A tryptophan on a helix of the target, an exonuclease, sits among the aromatic and charged side chains that face a 65-residue minibinder. All the structures and binding effects that follow come from computation, not measurement.

Target sequence: MANARPPDPAGLPWVLDVEASGFGRGSYPIEVGFVGPAGEVGCTLIQPETDWTSWDPAAARIHGIARELLLMHGKPVDVVARLLNEQLAGQVVYCDAWAHDYVWLARLFDAADMAPAFRLCDLRELLVQDELDRFDAVRERVRRDLASPRHRASADARVLQLSVAAVRRGG

Starting binder: MRIMTKKQREALKVIGRKAYAIMEAKFDPDMTEEERKLVKKFVETADYYGLLLSYDSAYDFLFKN

This is the structural model for those sequences.
């Protein structure tokens, strides 16, 4: 059958990344970040709901965010959901860990009693097989070239966005 | 307006229990192609029928009823 490549968006794709308290049941989103094709950037910590209490030390070693920081400086779920909907309304937004980001965003939007106004899609849908085969190497190069000392959600989203563009150019 | 029949609901639960186990065991980049396809089918089908499933609500849907 035809291996139709998704149409190239007008420039860079919208990309989103989610950091979570841990894995599996009881886990919740703690940070969300996005980048857009015209240089849009958003990144915010998410204040845990009262019953969002799980905390996985292994995940914390990766994301480097203390739970106390979320309680003190995170935005409430309704504020975050509204921000995402305002910035991303009507867009197709891509992510690397699609199924996991989907279920964590679902917890956010359910807690906010809102529905997403955007569509979350698997980043792999933008790439043909040859590009998929090279993506991890390109992603590591882009991450290194950006020289970001932090693993924040918007920084990770930017790496992914630029990596899609780079791999599509043959890099 | 997208209403799931009993047959569709049971079929989704069969796929979903397998997908859920994979999602609890592996982060997305570590999945095989076959595992990713199964997980994607579950989440996309649930989404098509308007089920905004988190880990916890998926558990309730799959195992508590």
């Amino acid at each position: 059958m035809a291996n139709a490549r998704p149409p190239d968006p007008a420039g860079l794709p919208w990309v989103l990344d989610v950091e979570a308290s841990g894995f599996g049941r009881g886990s919740y989103p703690i940070e969300v970040g996005f980048v857009g094709p015209a240089g849009e950037v958003g990144c915010t910590l998410i204040q845990p709901e009262t019953d969002w209490t799980s905390w996985d030390p292994a995940a914390a070693r990766i994301h480097g965010i203390a739970r106390e920081l979320l309680l003190m400086h995170g935005k409430p779920v309704d504020v975050v959901a509204r921000l995402l909907n305002e910035q991303l309304a009507g867009q197709v937004v891509y992510c690397d860990a699609w199924a996991h980001d989907y279920v964590w965003l679902a917890r956010l939007f359910d807690a906010a009693d809102m529905a997403p106004a955007f569509r979350l899609c698997d980043l792999r849908e933008l790439l043909v097989q040859d590009e998929l085969d090279r993506f991890d190497a390109v992603r590591e190069r882009v991450r290194r070239d950006l020289a970001s000392p932090r693993h924040r959600a918007s920084a990770d989203a930017r790496v992914l966005q630029l990596s899609v563009a780079a791999v599509r150019r043959g890099g | 307006m997208r209403i799931m029949t009993k047959k569709q609901r049971e079929a989704l639960k069969v796929i979903g229990r397998k997908a859920y186990a994979i999602m609890e065991a592996k982060f997305d980049p570590d999945m095989t192609e076959e595992e990713r396809k199964l997980v994607k089918k579950f989440v996309e089908t649930a989404d098509y029928y308007g089920l905004l499933l988190s880990y916890d609500s998926a558990y309730d849907f799959l195992f508590k009823n």

That tryptophan is the target's W98, and K40, V43 and E44 of the binder's second helix gather around it. The binder loop carrying F27 and D28 lies along target residues A97 to H100, while the third helix reaches the target's G24 to G26. Each round mutates the working design, the best binder so far.

## Round 1: Y20H

Does Y20H make a better or a worse binder?

Result: A far worse one, by prediction. Y20, in the binder's first helix, only grazes target R25, and histidine makes no lasting contact. So small a change at the interface does not explain so large a loss.

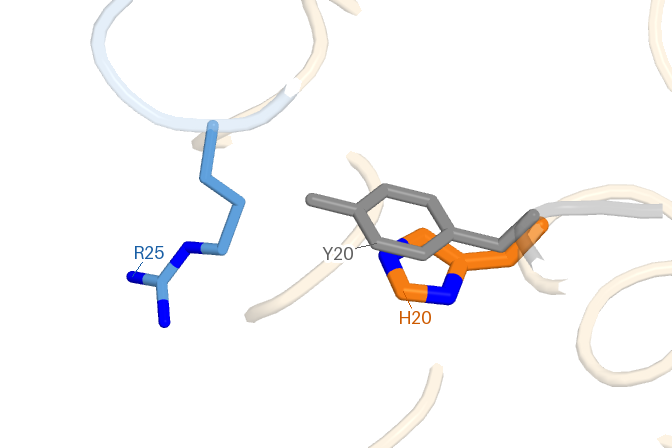
Y20H beside target R25, with the old side chain gray, the new one orange and the target's residues blue. Here and below, any dashes link polar atoms that lie close in one sampled model; some don't hold up in repeat predictions, and the text doesn't count them.

## Round 2: D28R

How would you characterise the effect of D28R?

Result: Unfavourable; predicted binding suffers. The loop aspartate hydrogen-bonds to the backbone of target W98 and A99 and forms a salt bridge with R124. Arginine pairs with target D122 instead, but loses those bonds and puts positive charge beside R124, probably a poor trade.

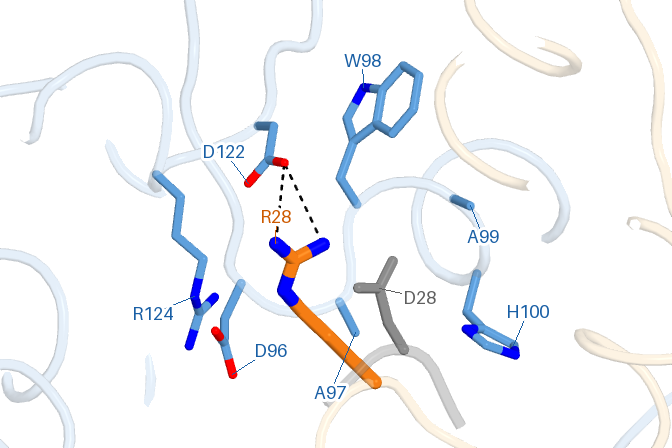
D28R with target W98, A99, D122 and R124.

## Round 3: F27L

Does F27L leave affinity intact?

Result: No, computed affinity drops. The loop phenylalanine touches target F23, A97, H100 and W104, whereas leucine reaches only F23 and H100. Binder D28 also loses its hydrogen bond to target A99, so the ring may help seat this version of the loop.

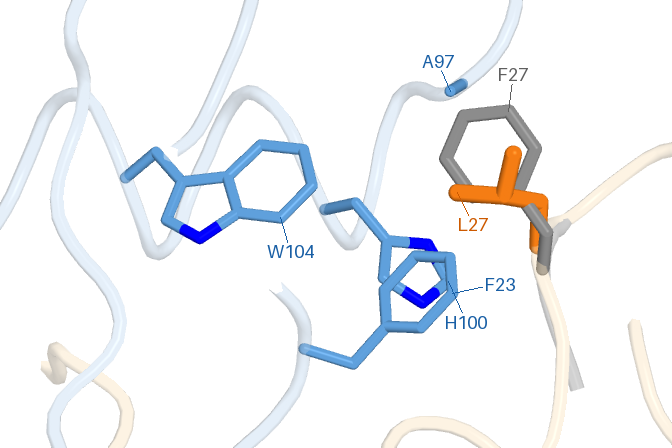
F27L with target F23, A97, H100 and W104.

## Round 4: K64N

Should K64N bind worse than the working design?

Result: Yes, it is expected to. Neither residue at this third-helix position holds a contact with the target. Binder R36 stops resting against target R124, but the contacts offer no clear cause.

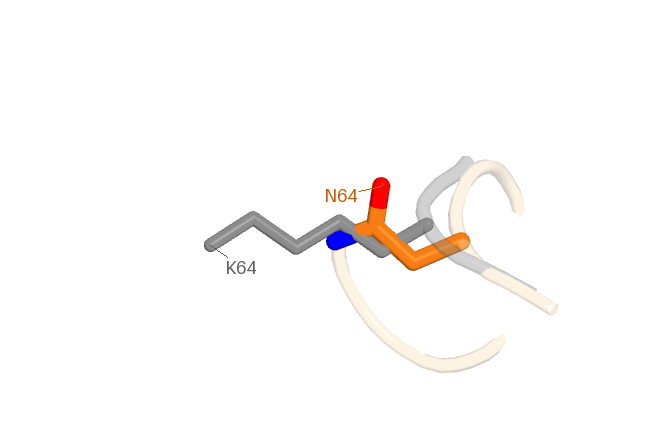
K64N, with no target residue near enough to draw.

## Round 5: D28F

Is the binder better or worse with D28F?

Result: Far better, as modelled. Phenylalanine gives up aspartate's salt bridge but lies against target A97, W98, A99 and D122, with a backbone hydrogen bond to H100. Binder P29 also settles onto target D96 and A97. Covering this patch with a broad ring plausibly repays the lost polar bonds. D28F enters the working design.

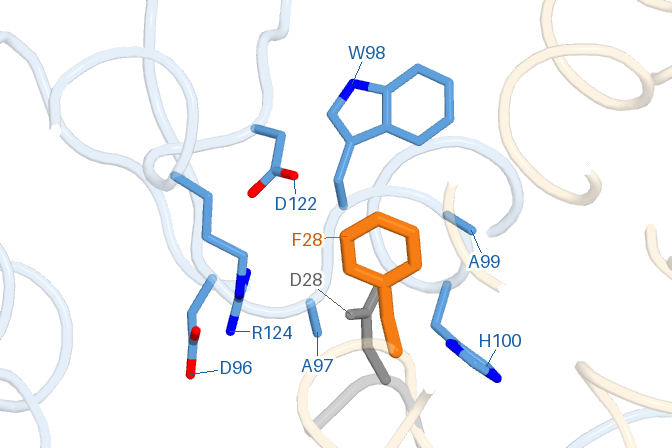
D28F with target D96 to H100, D122 and R124.

## Round 6: P29R/S54Y

What does P29R/S54Y do to binding?

Result: Predicted binding is about the same. In the binder's loops, R29 forms a salt bridge with target D96 but approaches the like-charged R139, while Y54 exchanges serine's contact with target R107 for G24 to G26, V103 and W104. Gains and losses may cancel, and neither mutation is kept.

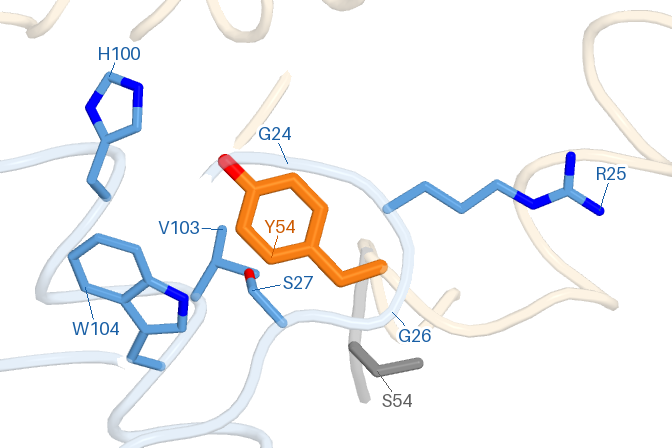
S54Y with target G24, R25, G26, V103 and W104.

## Round 7: F27Q/F28I

Does affinity survive F27Q/F28I?

Result: No, predicted affinity falls steeply. Binder Q27 retains only target F23, and I28 meets A97 and H100 but misses W98, A99 and D122. Binder P29 loses its contacts too. Removing both rings probably loosens the loop, though we cannot divide the blame.

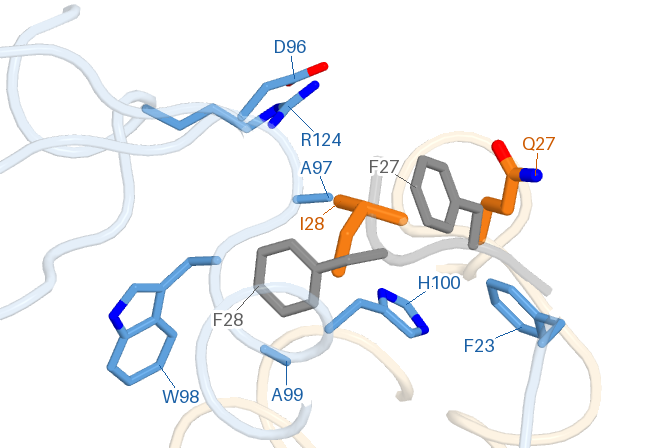
F27Q/F28I with target F23 and D96 to H100.

## Round 8: P29K/S54D

Would you expect P29K/S54D to fall behind the working design?

Result: Yes, far behind in predicted binding. Lysine loses proline's contacts with target D96 and A97 and sits near R139. Binder D54 touches target A106 and R107 but lies close to D110. Each mutation brings like charges together, so either could contribute.

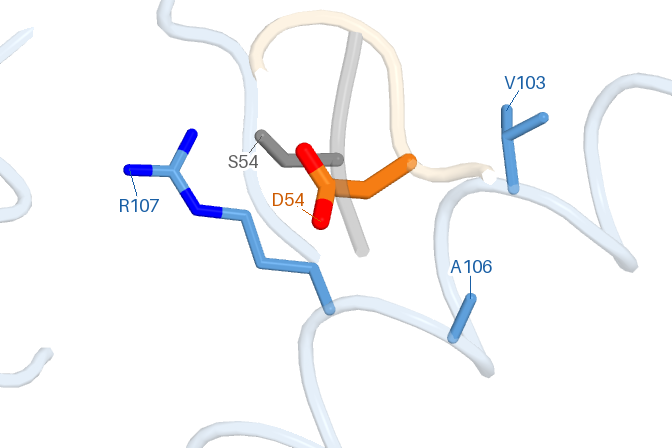
S54D with target V103, A106 and R107.

## Round 9: P29W

Does P29W give a stronger or a weaker binder?

Result: A weaker one, as computed. Tryptophan keeps target A97 but loses D96, and binder F27 comes away from target A97 and W104. The bulky ring may displace the loop, outweighing a new hydrogen bond between binder Y59 and target R25.

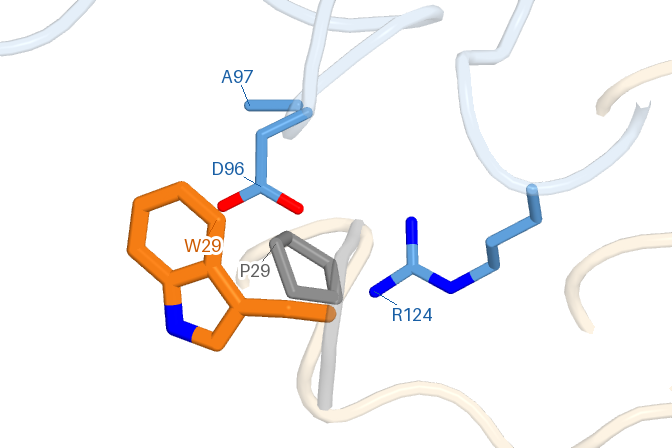
P29W with target D96, A97 and R124.

## Round 10: F28D/P29G

How does binding respond to F28D/P29G?

Result: Neutrally; the prediction hardly moves. Aspartate still touches target A97 to A99 and regains its hydrogen bonds to their backbone, while glycine gives up proline's contacts and merely brushes target R124. Given round 5, this is surprising. Perhaps a flexible neighbour lets aspartate fit better. The working design keeps F28 and P29.

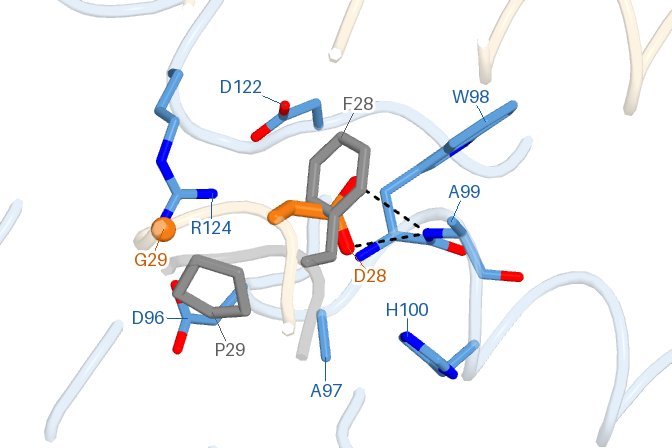
F28D/P29G with target D96 to H100, D122 and R124.

## Round 11: P29S/V43L

Is affinity unchanged by P29S/V43L?

Result: No, predicted affinity increases. On the binder's second helix, valine touches target W98 and Y102, and the longer leucine adds A99 and V103. Serine, replacing proline's firmer contacts, only skims target D96 and R124. Fuller hydrophobic packing is the likely reason, but neither mutation is tested alone. Both are carried forward.

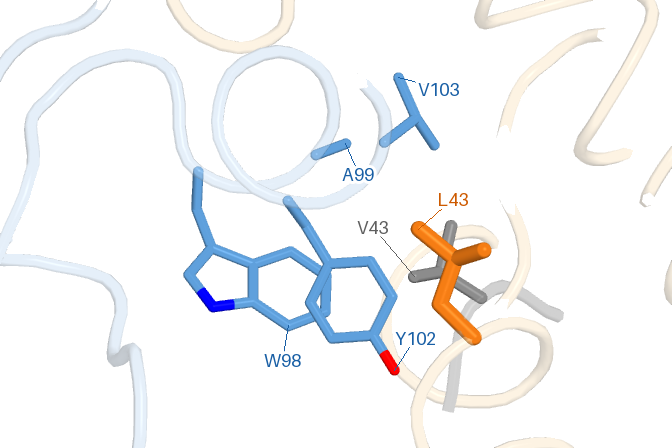
V43L with target W98, A99, Y102 and V103.

## Round 12: F27E

Does F27E improve the binder or worsen it?

Result: Neither; modelled binding stays comparable. Glutamate keeps target F23 but loses H100 and W104, while binder F28 gains target R124. Unlike in round 3, the loop now has a ring at position 28, which may make the one at 27 dispensable. F27 stays.

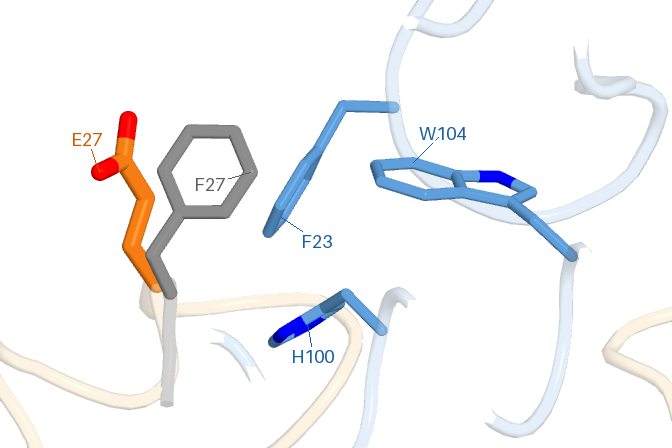
F27E with target F23, H100 and W104.

## Round 13: F27D

What effect does F27D have?

Result: Essentially none on predicted binding. The short aspartate scarcely reaches target F23 and H100 and loses W104, and binder F28 again picks up target R124. This too suggests that the loop now depends little on F27. The mutation is not adopted.

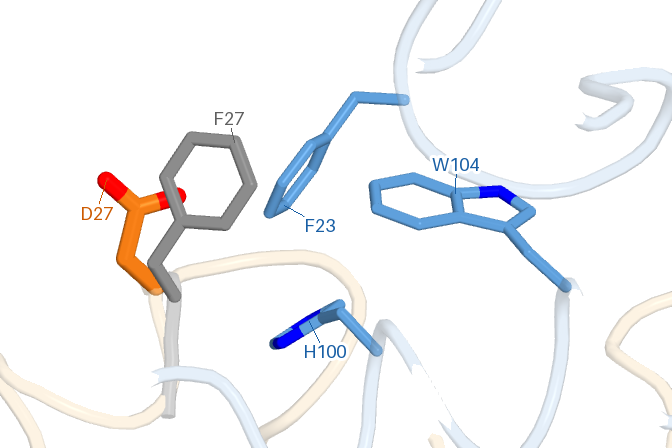
F27D with target F23, H100 and W104.

## Round 14: F28A/L51V

Should F28A/L51V bind less well than the working design?

Result: Yes, far less well by prediction. Alanine keeps target A97 and the backbone bond to H100 but uncovers W98, A99 and D122, and binder K40 loses its salt bridge to D122. Valine loses the loop leucine's faint contact with target Y102. The missing ring is a tempting explanation, but L51V may share the blame.

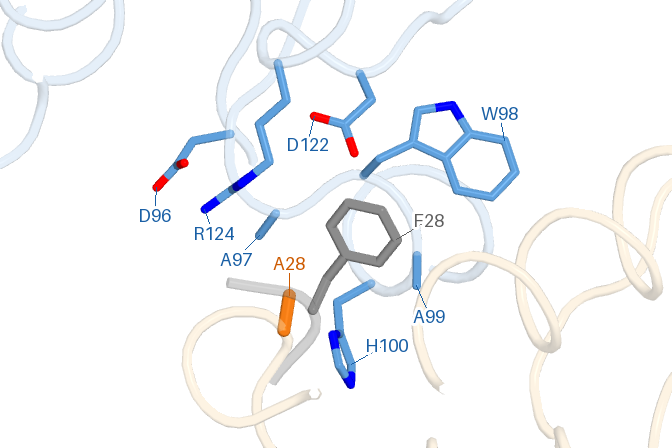
F28A with target A97 to H100 and D122.

## Round 15: R36A/L51F

Is R36A/L51F a change for better or worse?

Result: Worse, in computed binding. R36, on the binder's second helix, rests against target R124 despite their like charges, and alanine removes that contact. Binder F51 reaches target Y102 as faintly as leucine does. Either lost packing or added bulk could be responsible.

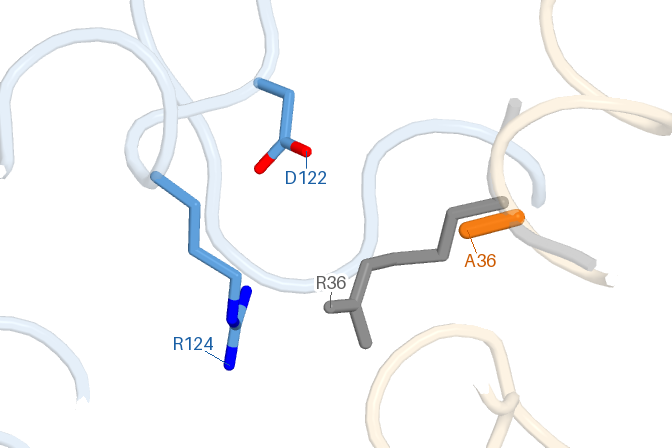
R36A with target D122 and R124.

## Round 16: L51V/L53I

How would you describe the effect of L51V/L53I?

Result: Strongly unfavourable for predicted binding. Both loop positions touch the target only lightly, before and after. However, binder L52 shifts from target Y102 and P116 toward D110, and binder L43 loses target V103. Valine and isoleucine branch close to the backbone, which may reshape this loop.

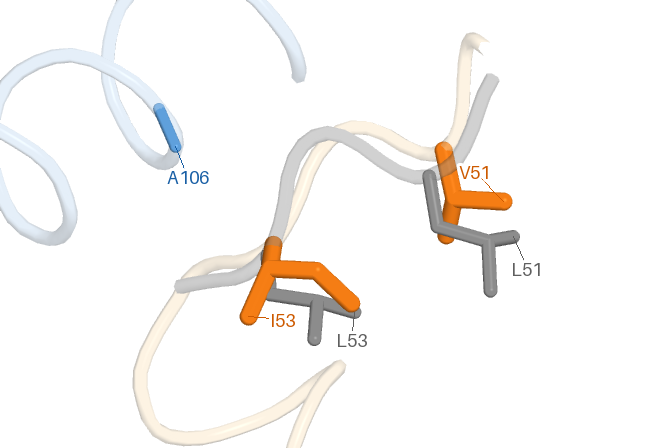
L51V/L53I with target A106.

## Round 17: D47A

Does D47A preserve affinity?

Result: Yes, modelled affinity is about the same. The second-helix aspartate hydrogen-bonds to target Y102, which alanine hardly reaches. The bond may do little more than repay the cost of taking water away from a charged group. D47 is retained.

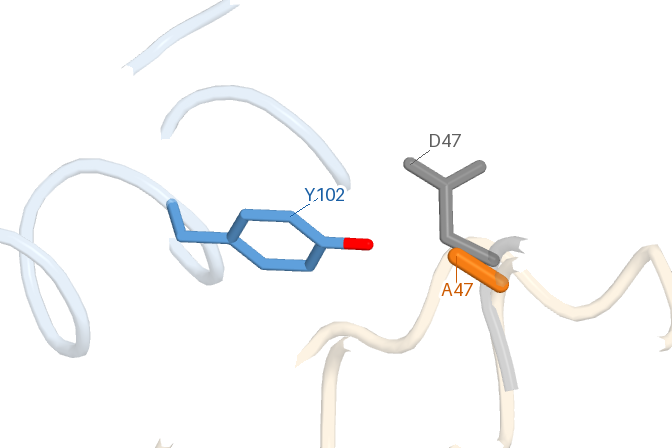
D47A with target Y102.

## Round 18: S29Y

Should S29Y weaken the working design?

Result: No, it is expected to bind about as well. Tyrosine lies against target D96 and A97, where the loop serine makes only glancing contact. The added contact brings no evident benefit, and serine stays.

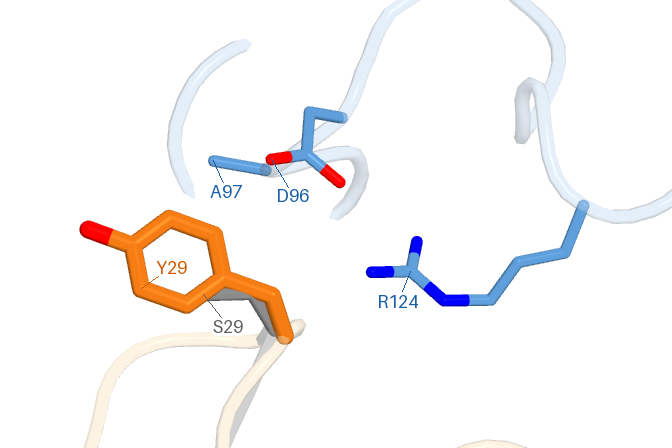
S29Y with target D96, A97 and R124.

## What the target wants

The best design carries D28F/P29S/V43L and is predicted to bind far better than the start, with a confidently modelled interface.

Final binder: MRIMTKKQREALKVIGRKAYAIMEAKFFSDMTEEERKLVKKFLETADYYGLLLSYDSAYDFLFKN

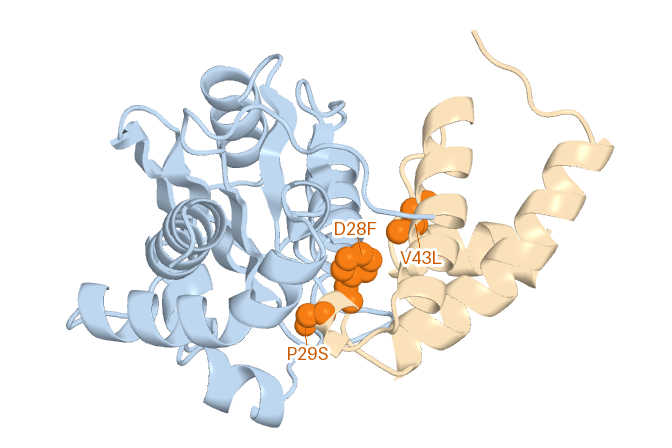
The final complex, with the target pale blue, the binder pale orange and the side chains of D28F/P29S/V43L as orange spheres.

The predictions favour hydrophobic cover over the target's A97 to V103, centred on W98. At binder position 28, phenylalanine gives the clearest gain, although aspartate does comparably when glycine follows it. At 43 they favour leucine, tested only together with S29. Around this core, binder K40 forms salt bridges with target D122 and E125, binder M23 and Y55 meet target H100 and V103, and binder L52 rests on target Y102, A106 and P116. These supporting positions are never mutated, so their value is inferred from contacts alone.

The predictions are more tolerant at binder position 47, which accepts alanine, and at 27, which accepts acidic residues in the final design although leucine hurts in the starting one. Position 29 takes serine or tyrosine about equally, but tryptophan does worse than proline.

They disfavour arginine at binder position 28, paired mutations that shrink its ring to alanine or isoleucine, the pair placing like charges near target R139 and D110, and R36A/L51F. They also favour leaving binder Y20, K64 and the leucines at 51 and 53 alone: a residue with little target contact is not necessarily free to change.